Interviewer: What surface of the target does this binder cover?

Designer: A mostly helical face of the flagellar protein FliS from Veillonellaceae, mixing aromatic, aliphatic and charged side chains with small residues. The binder is a nanobody.

Interviewer: The target sequence is: MTGQLQRNRSVSKDTERRKAMNTMYDAVMKMEQLLGVYERLIDDLAGYMKENGIDYTNDDSVHPAIMLYSEAGRIYSRLLRTRKMEDLLRMEGEYNLMNGMVNEMKAGAWANLSGEDVSRKVM

The starting nanobody is: EVQLVESGGGLVQTGGSLRLSCTASGSIFGFPYMGWYRQVPGTQYELVAGIALVGEIDYEDSVKGRFTISRDNAKNTLYLQMNSLKPEDTGMYYCAGIRGGRRLTSWGQGTQVTVSS

Computed backbone of the complex, before any changes:
Amino acid sequence: MTGQLQRNRSVSKDTERRKAMNTMYDAVMKMEQLLGVYERLIDDLAGYMKENGIDYTNDDSVHPAIMLYSEAGRIYSRLLRTRKMEDLLRMEGEYNLMNGMVNEMKAGAWANLSGEDVSRKVM
Amino acid sequence: EVQLVESGGGLVQTGGSLRLSCTASGSIFGFPYMGWYRQVPGTQYELVAGIALVGEIDYEDSVKGRFTISRDNAKNTLYLQMNSLKPEDTGMYYCAGIRGGRRLTSWGQGTQVTVSS
Repeated sequence: MTGQLQRNRSVSKDTERRKAMNTMYDAVMKMEQLLGVYERLIDDLAGYMKENGIDYTNDDSVHPAIMLYSEAGRIYSRLLRTRKMEDLLRMEGEYNLMNGMVNEMKAGAWANLSGEDVSRKVM
Repeated sequence: EVQLVESGGGLVQTGGSLRLSCTASGSIFGFPYMGWYRQVPGTQYELVAGIALVGEIDYEDSVKGRFTISRDNAKNTLYLQMNSLKPEDTGMYYCAGIRGGRRLTSWGQGTQVTVSS
């Protein structure tokens, strides 16, 4: 949504206000993009766990998918409270790493990792 | 959809304690992250305390050491123990779960906490 600008202001002030609006708009768009990709990642993990009979109500052990699911939710919570483009760009990097880890786990690359090794990778 | 109901709020004097409860209509173990949020009139919501599915816990700096989040999966209940309460802690407290998909987190109706001087 574009803000309303006062046309009777100086060109320099109008330019500064337009830059501030564009910066805010860019950050909102980036946040919405990241919320979308994390939502899909969370849904994908939930589906994967359902399809593979992974029961997150079981306290005996924590499957890597459960750990990734849990961490994705924690990051999503932090994303909801993030406003600065600099921080959002860091969180985009976090998404890329998380998505890669999900793909590795699904491909069986984590089959022989200990719970400590999984925790170290995810957290 | 899981529904959340908060309870345990009330009026308490400075230095007092309250325990908030958030009871879910279904398993809370399905949320990758749950938390307590508060709104002081005229302010935005802020996370007070959150707990991830695997047990990692986050606290807002102003409540660290005074508040404790916990959960009882058998009772589908999330708790917030609030000790050493201050007037600044006054507000409406909400329990919310983070969900994937196109929607915001599930929220309860809130429970009022009022801390008198």

How should I read the results?

Designer: All structures and binding outcomes are computed, not measured. Numbering runs sequentially along each chain, without an antibody scheme. Replacements are always in the binder, and each design is compared with its parent, the best so far.

Interviewer: What do Leu53 to Ile and Gly100 to Lys do?

Designer: Predicted binding suffers badly. Leu53 in CDR2 lies against the target's Tyr56, Ile66, Tyr69 and Ser70, and its backbone hydrogen-bonds to Ser70. Gly100 in CDR3 only grazes the target. Isoleucine branches earlier and lysine adds bulk, so either might disturb the fit, but no reliable pose emerges.

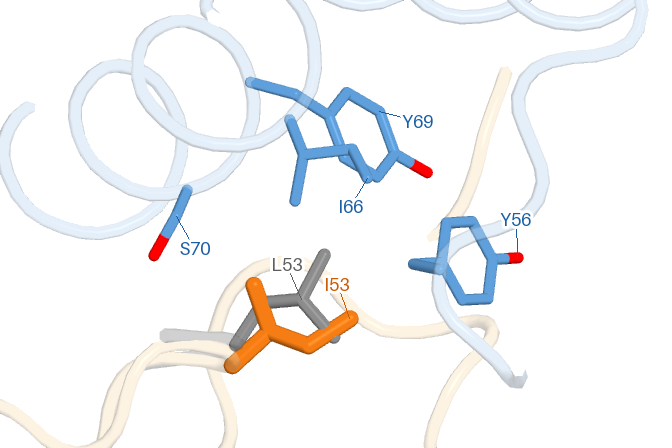
Leu53 to Ile by the target's Tyr56, Ile66, Tyr69 and Ser70, with the old side chain gray, the new one orange and target residues blue. In every panel, a dashed line is a polar contact in that particular model; some don't hold up in repeat predictions, and the text doesn't count them.

Interviewer: Would Leu53 to Gln with Gly100 to Val be preferred?

Designer: No, the parent is predicted to bind far better. The placement is uncertain, though glutamine's polar amide seems ill suited to leucine's largely hydrophobic patch, and valine restricts a flexible backbone.

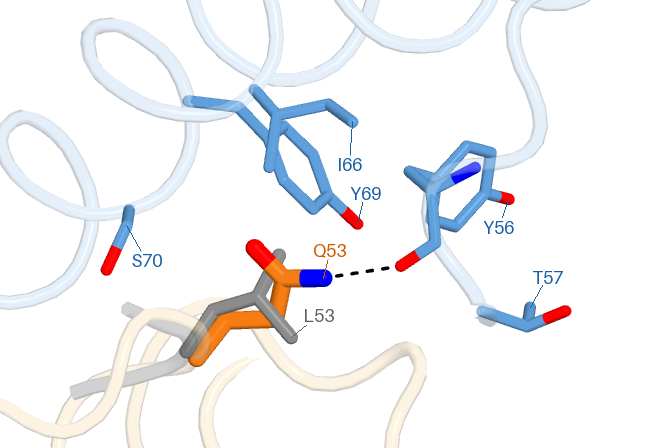
Leu53 to Gln by the target's Tyr56, Ile66, Tyr69 and Ser70.

Interviewer: How does affinity change with Ser27 to Tyr and Asp58 to Trp?

Designer: Predicted affinity falls sharply, with no dependable pose. Ser27 in CDR1 has no consistent contact, whereas Asp58 in CDR2 forms a salt bridge with the target's Arg74. Losing that charge pair is a plausible cause.

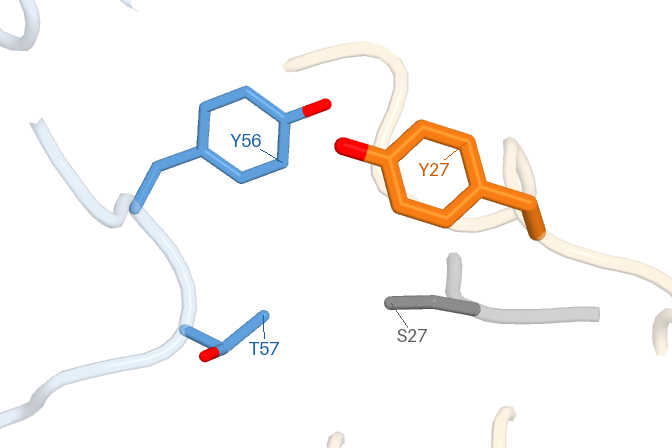
Ser27 to Tyr, overlaid on the parent's pose, near the target's Tyr56 and Thr57.

Interviewer: Rank Gly30 to Arg with Leu53 to Val against the parent.

Designer: The parent is expected to bind more strongly. Position 30 in CDR1 keeps its backbone hydrogen bond to the target's Tyr69. Val53 holds on to the target's Ser70 but loses Tyr56, Ile66 and Tyr69, suggesting it is too short.

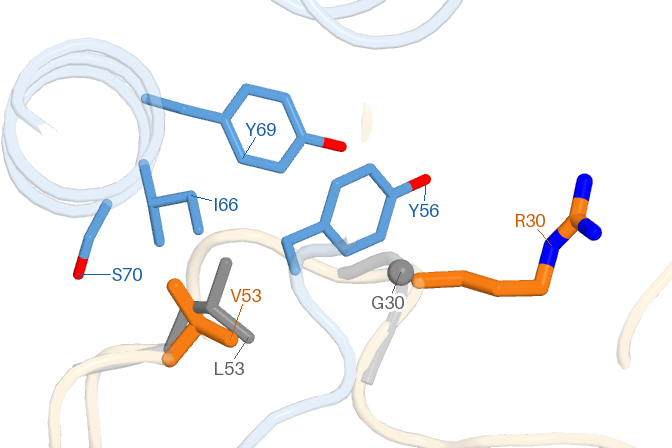
Leu53 to Val and Gly30 to Arg by the target's Tyr56, Ile66, Tyr69 and Ser70.

Interviewer: What is the effect of Leu53 to Ser and Ile57 to Gly?

Designer: Modelled binding suffers greatly, and the pose is unresolved. Serine offers little of leucine's nonpolar surface. The binder's Ile57 only brushes the target's Arg74, but glycine there may loosen CDR2.

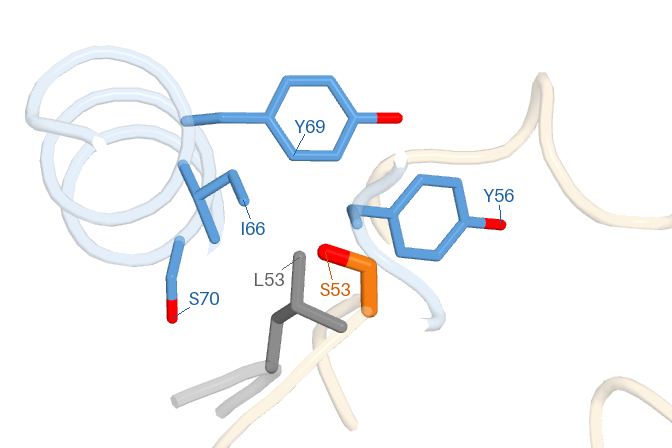
Leu53 to Ser by the target's Tyr56, Ile66, Tyr69 and Ser70.

Interviewer: Would Val54 to Ala with Glu56 to Thr beat the parent?

Designer: Yes, it is predicted to bind better, and becomes the parent. In CDR2, Ala54 gives up valine's packing on the target's Ile66, Met67 and Ser70 but keeps the backbone bond to Ser70. Thr56 still touches the target's Arg74, without glutamate's salt bridge. These losses don't explain the gain; perhaps smaller side chains let the loop settle.

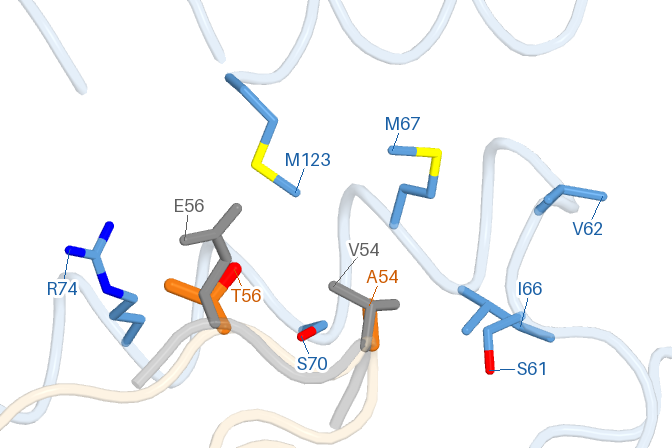
Val54 to Ala and Glu56 to Thr by the target's Ile66, Met67, Ser70, Arg74 and Met123.

Interviewer: What happens to affinity with Pro32 to Ala and Leu104 to Pro?

Designer: Predicted affinity rises, and both carry forward. Ala32 in CDR1 keeps proline's contact with the target's Tyr69 but not Gly73. Pro104 in CDR3 meets the target's Glu39, where leucine had no steady partner, and the binder's Gly100 gains a backbone hydrogen bond to Tyr69. Proline may brace CDR3, though either replacement could be responsible.

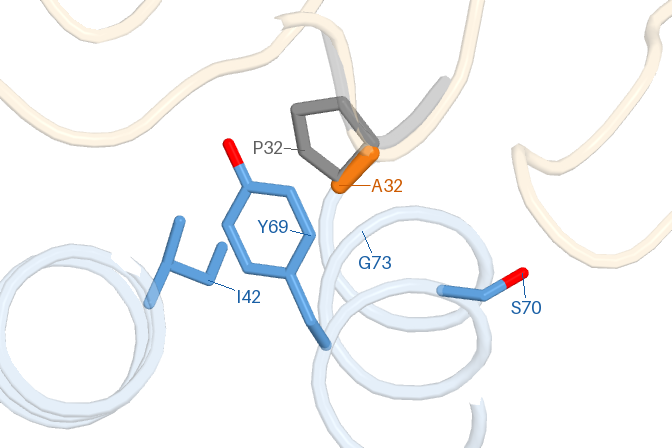
Pro32 to Ala by the target's Ile42, Tyr69, Ser70 and Gly73.

Interviewer: Which is stronger, the parent or Tyr33 to Asn with Gly100 to Tyr?

Designer: The parent, by a wide predicted margin. Tyr33 in CDR1 rests on the target's Gly73, Arg74 and Ser77, a spread that asparagine probably cannot cover. A ring at 100 may crowd the backbone bond to the target's Tyr69. The variant has no trustworthy pose to check.

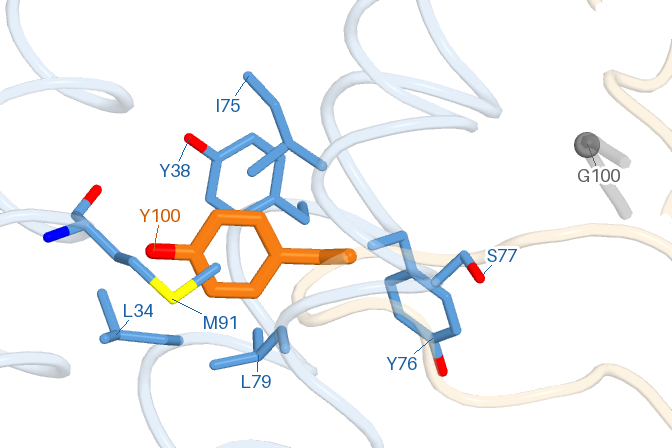
Gly100 to Tyr, overlaid on the parent's pose, near the target's Tyr38, Ile75, Tyr76 and Leu79.

Interviewer: Characterise Tyr33 to Gln with Ala54 to Val.

Designer: Binding is predicted to suffer severely, leaving the placement unclear. Glutamine lacks the flat ring that can lie over the target's Gly73, while valine restores bulk beside the backbone bond to the target's Ser70.

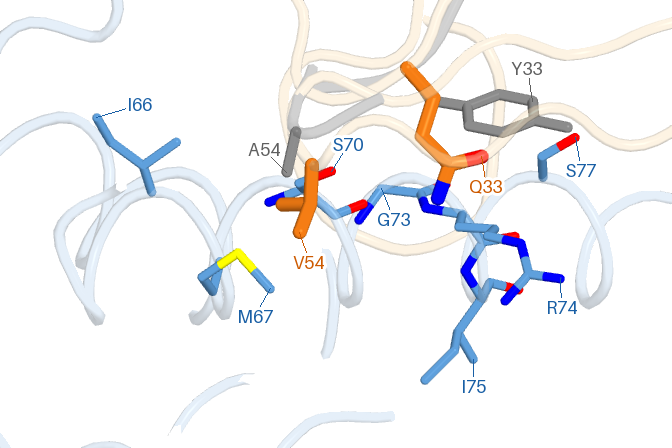
Ala54 to Val and Tyr33 to Gln, overlaid on the parent's pose, by the target's Ser70, Gly73, Arg74 and Ser77.

Interviewer: Is Asp58 to Ile with Ile98 to Glu preferable?

Designer: No, the parent is expected to bind much better. There, Asp58 pairs with the target's Arg74, and Ile98 in CDR3 packs against its Tyr76 and Ser77. The variant docks differently, with Ile58 on the target's Ala27, Met31 and Met85 and Glu98 bridging to its Arg18. Exchanging charged and hydrophobic character apparently spoils the original match.

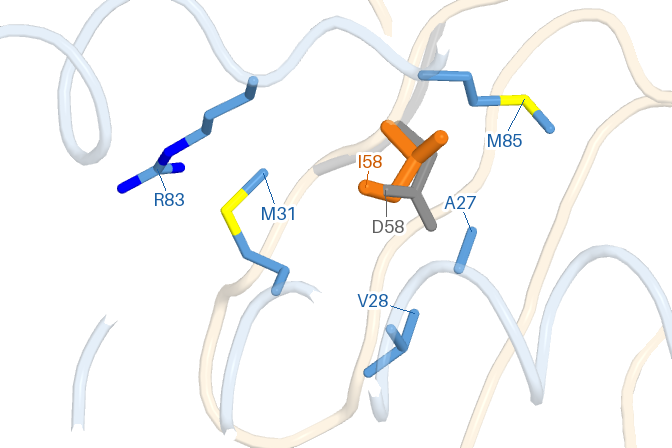
Asp58 to Ile, with the parent overlaid on the variant's pose, by the target's Ala27, Met31 and Met85.

Interviewer: Where does affinity go with Tyr33 to Asp and Ile98 to Trp?

Designer: Predicted affinity drops steeply, without a credible pose. Aspartate might pair with the target's Arg74, but it sacrifices the ring. Tryptophan may be too large for isoleucine's place against the target's Tyr76 and Ser77.

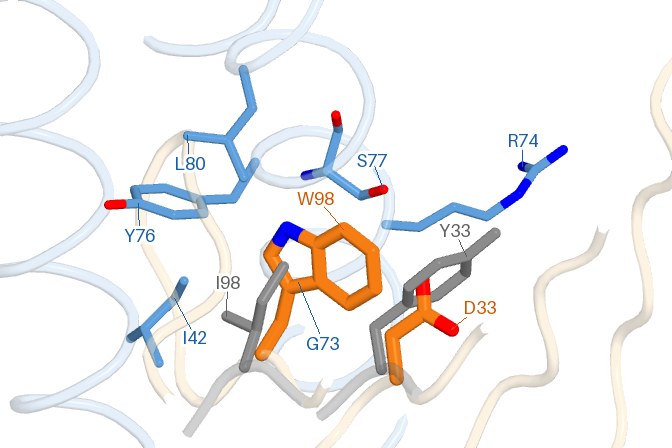
Ile98 to Trp and Tyr33 to Asp, overlaid on the parent's pose, by the target's Gly73, Arg74, Tyr76 and Ser77.

Interviewer: How does Ala32 to Leu with Gly100 to Pro rank?

Designer: The parent looks far stronger in the prediction, and the variant's docking is uncertain. Both original residues contact the target's Tyr69. Leucine may overfill that space, while proline lacks a backbone NH and restricts the loop's shape.

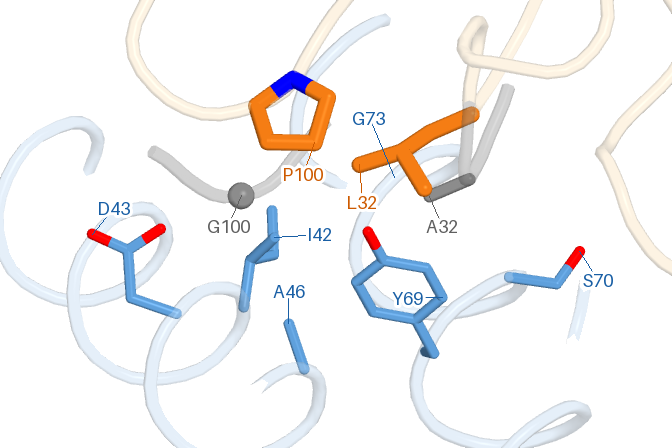
Ala32 to Leu and Gly100 to Pro by the target's Ile42, Asp43, Tyr69 and Gly73.

Interviewer: What about Gly55 to Ile and Thr56 to Phe?

Designer: Computed binding suffers heavily, with no settled pose. The binder's Thr56 sits against the target's Arg74 and Met123, where a ring may not fit. Gly55 has no regular contact, but may help CDR2 turn.

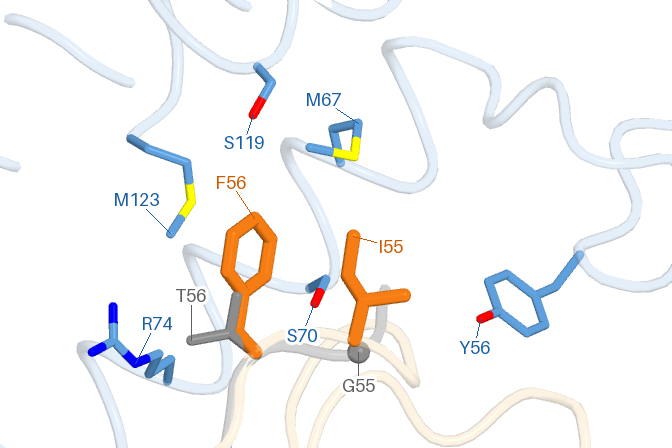
Thr56 to Phe and Gly55 to Ile, overlaid on the parent's pose, by the target's Ser70, Arg74 and Met123.

Interviewer: Would you choose Phe29 to Tyr with Ala54 to Leu?

Designer: No, predictions strongly favor the parent. Tyr29 in CDR1 keeps phenylalanine's contacts with the target's Tyr56 and Thr57. Leu54 adds packing on the target's Val62, Ile66, Met67 and Ser70, and the binder's Ala52 reaches Arg74. However, the binder's Leu53 loses Ile66, its Thr56 loses Met123, and its Gln44 loses a hydrogen bond to Arg83. Bulk at 54 may displace its neighbors.

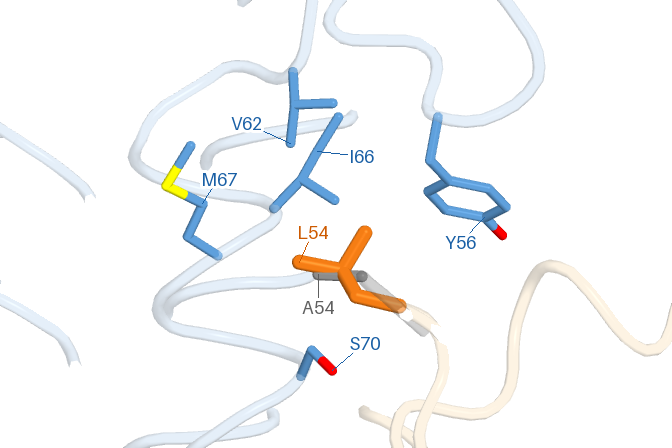
Ala54 to Leu by the target's Val62, Ile66, Met67 and Ser70.

Interviewer: How does affinity respond to Phe31 to Tyr and Ala54 to Trp?

Designer: Predicted affinity plunges, and no pose is convincing. Phe31 in CDR1 only skims the target's Tyr69 and gains just a hydroxyl. Tryptophan seems the likelier problem, crowding the backbone's approach to the target's Ser70.

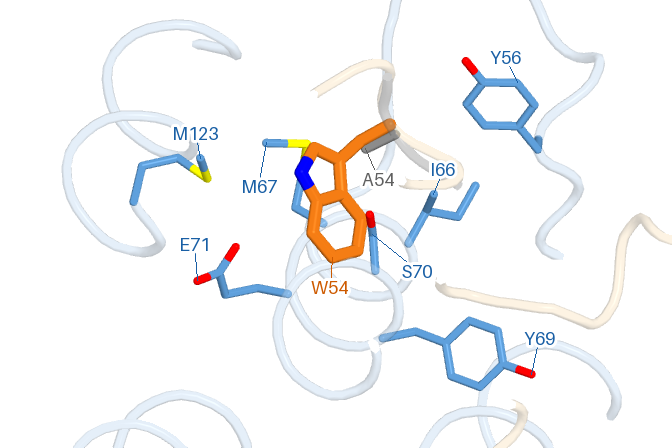
Ala54 to Trp, overlaid on the parent's pose, by the target's Ile66, Met67 and Ser70.

Interviewer: Rank Phe29 to Leu with Thr105 to Ile.

Designer: The variant appears stronger in the prediction and becomes the parent. Leu29 keeps the target's Tyr56 but drops Thr57, so a ring seems unnecessary. Position 105 in CDR3 trades a faint touch on the target's Tyr76 for one on Leu80, and the binder's Ala52 now packs against Ser70. These small shifts don't clearly explain the gain.

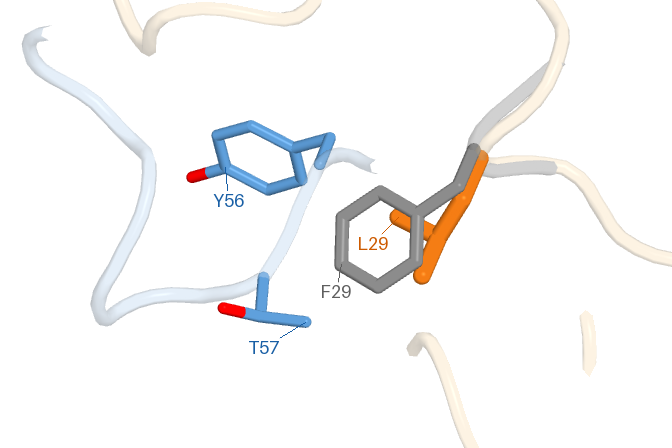
Phe29 to Leu by the target's Tyr56 and Thr57.

Interviewer: What is the effect of Phe31 to Ser and Asp58 to Gln?

Designer: Predicted binding suffers greatly, with the pose in doubt. Neutral glutamine cannot keep the salt bridge to the target's Arg74. Phe31 has little target contact, but its ring might support CDR1.

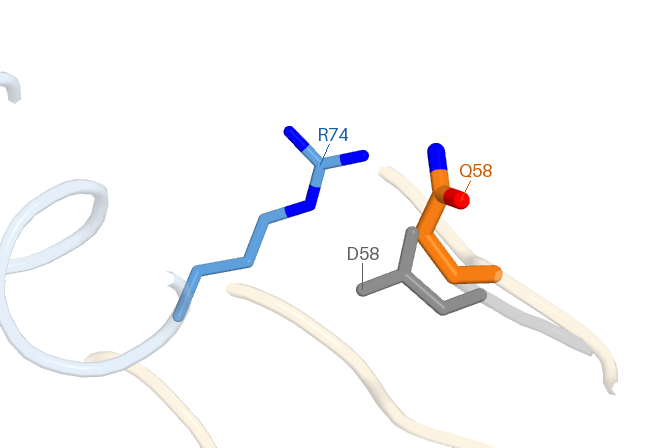
Asp58 to Gln, overlaid on the parent's pose, by the target's Arg74.

Interviewer: Would Ala32 to Pro with Ala54 to Val be preferred?

Designer: No, the parent is predicted to bind far better. These starting residues regain their contacts, Pro32 with the target's Gly73 and Val54 with its Ile66, Met67 and Ser70. Ile105 also packs on the target's Tyr76 and Leu80. But the binder's Ala52 loses Ser70, Ile98 loses Ser77, and Gly100 loses its bond to Tyr69. Extra local packing seems to compromise the wider fit.

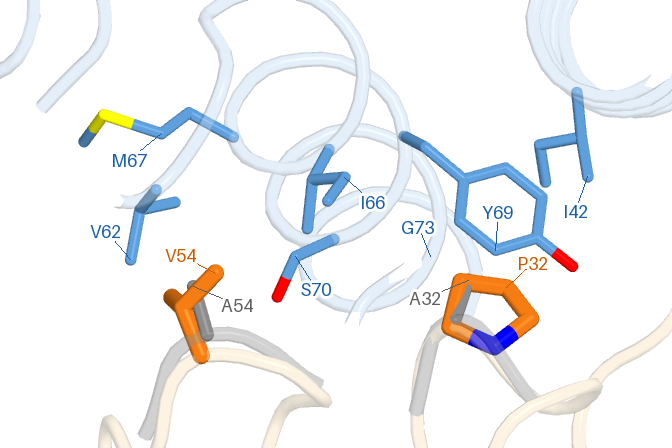
Ala54 to Val and Ala32 to Pro by the target's Ile66, Met67, Tyr69, Ser70 and Gly73.

Interviewer: Which design comes out best?

Designer: The one combining Phe29 to Leu, Pro32 to Ala, Val54 to Ala, Glu56 to Thr, Leu104 to Pro and Thr105 to Ile. It is predicted to bind far better than the start, with a confidently modelled interface.

Its sequence is: EVQLVESGGGLVQTGGSLRLSCTASGSILGFAYMGWYRQVPGTQYELVAGIALAGTIDYEDSVKGRFTISRDNAKNTLYLQMNSLKPEDTGMYYCAGIRGGRRPISWGQGTQVTVSS

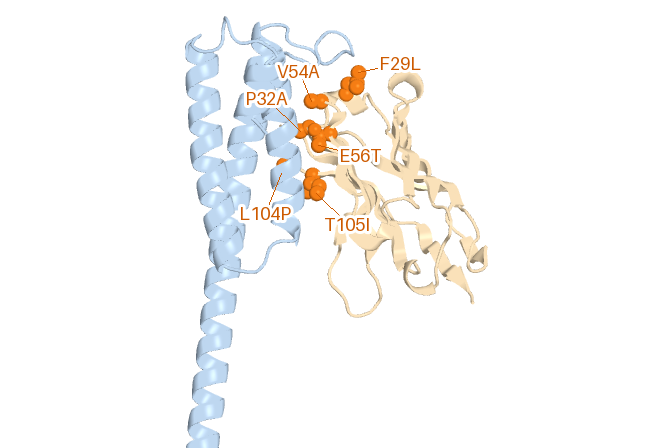
The final complex, with the target pale blue, the binder pale orange and side chains differing from the start as orange spheres.

Interviewer: So what does this target want from a binder?

Designer: Replacements came in pairs, so individual roles are inferred. The predictions favor leucine at 53 on the target's Tyr56, Ile66 and Tyr69, tyrosine at 33 over Gly73, aspartate at 58 facing Arg74, and isoleucine at 98 against Tyr76 and Ser77. They also favor leucine at 29, threonine at 56 and proline at 104.

Small residues, alanine at 32 and 54 and glycine at 100, appear to allow a close approach, with backbone hydrogen bonds from binder positions 30 and 100 to the target's Tyr69, and from 53 and 54 to its Ser70. The predictions argue against enlarging those small residues, removing the charge at 58 or the ring at 33, or reshaping Leu53.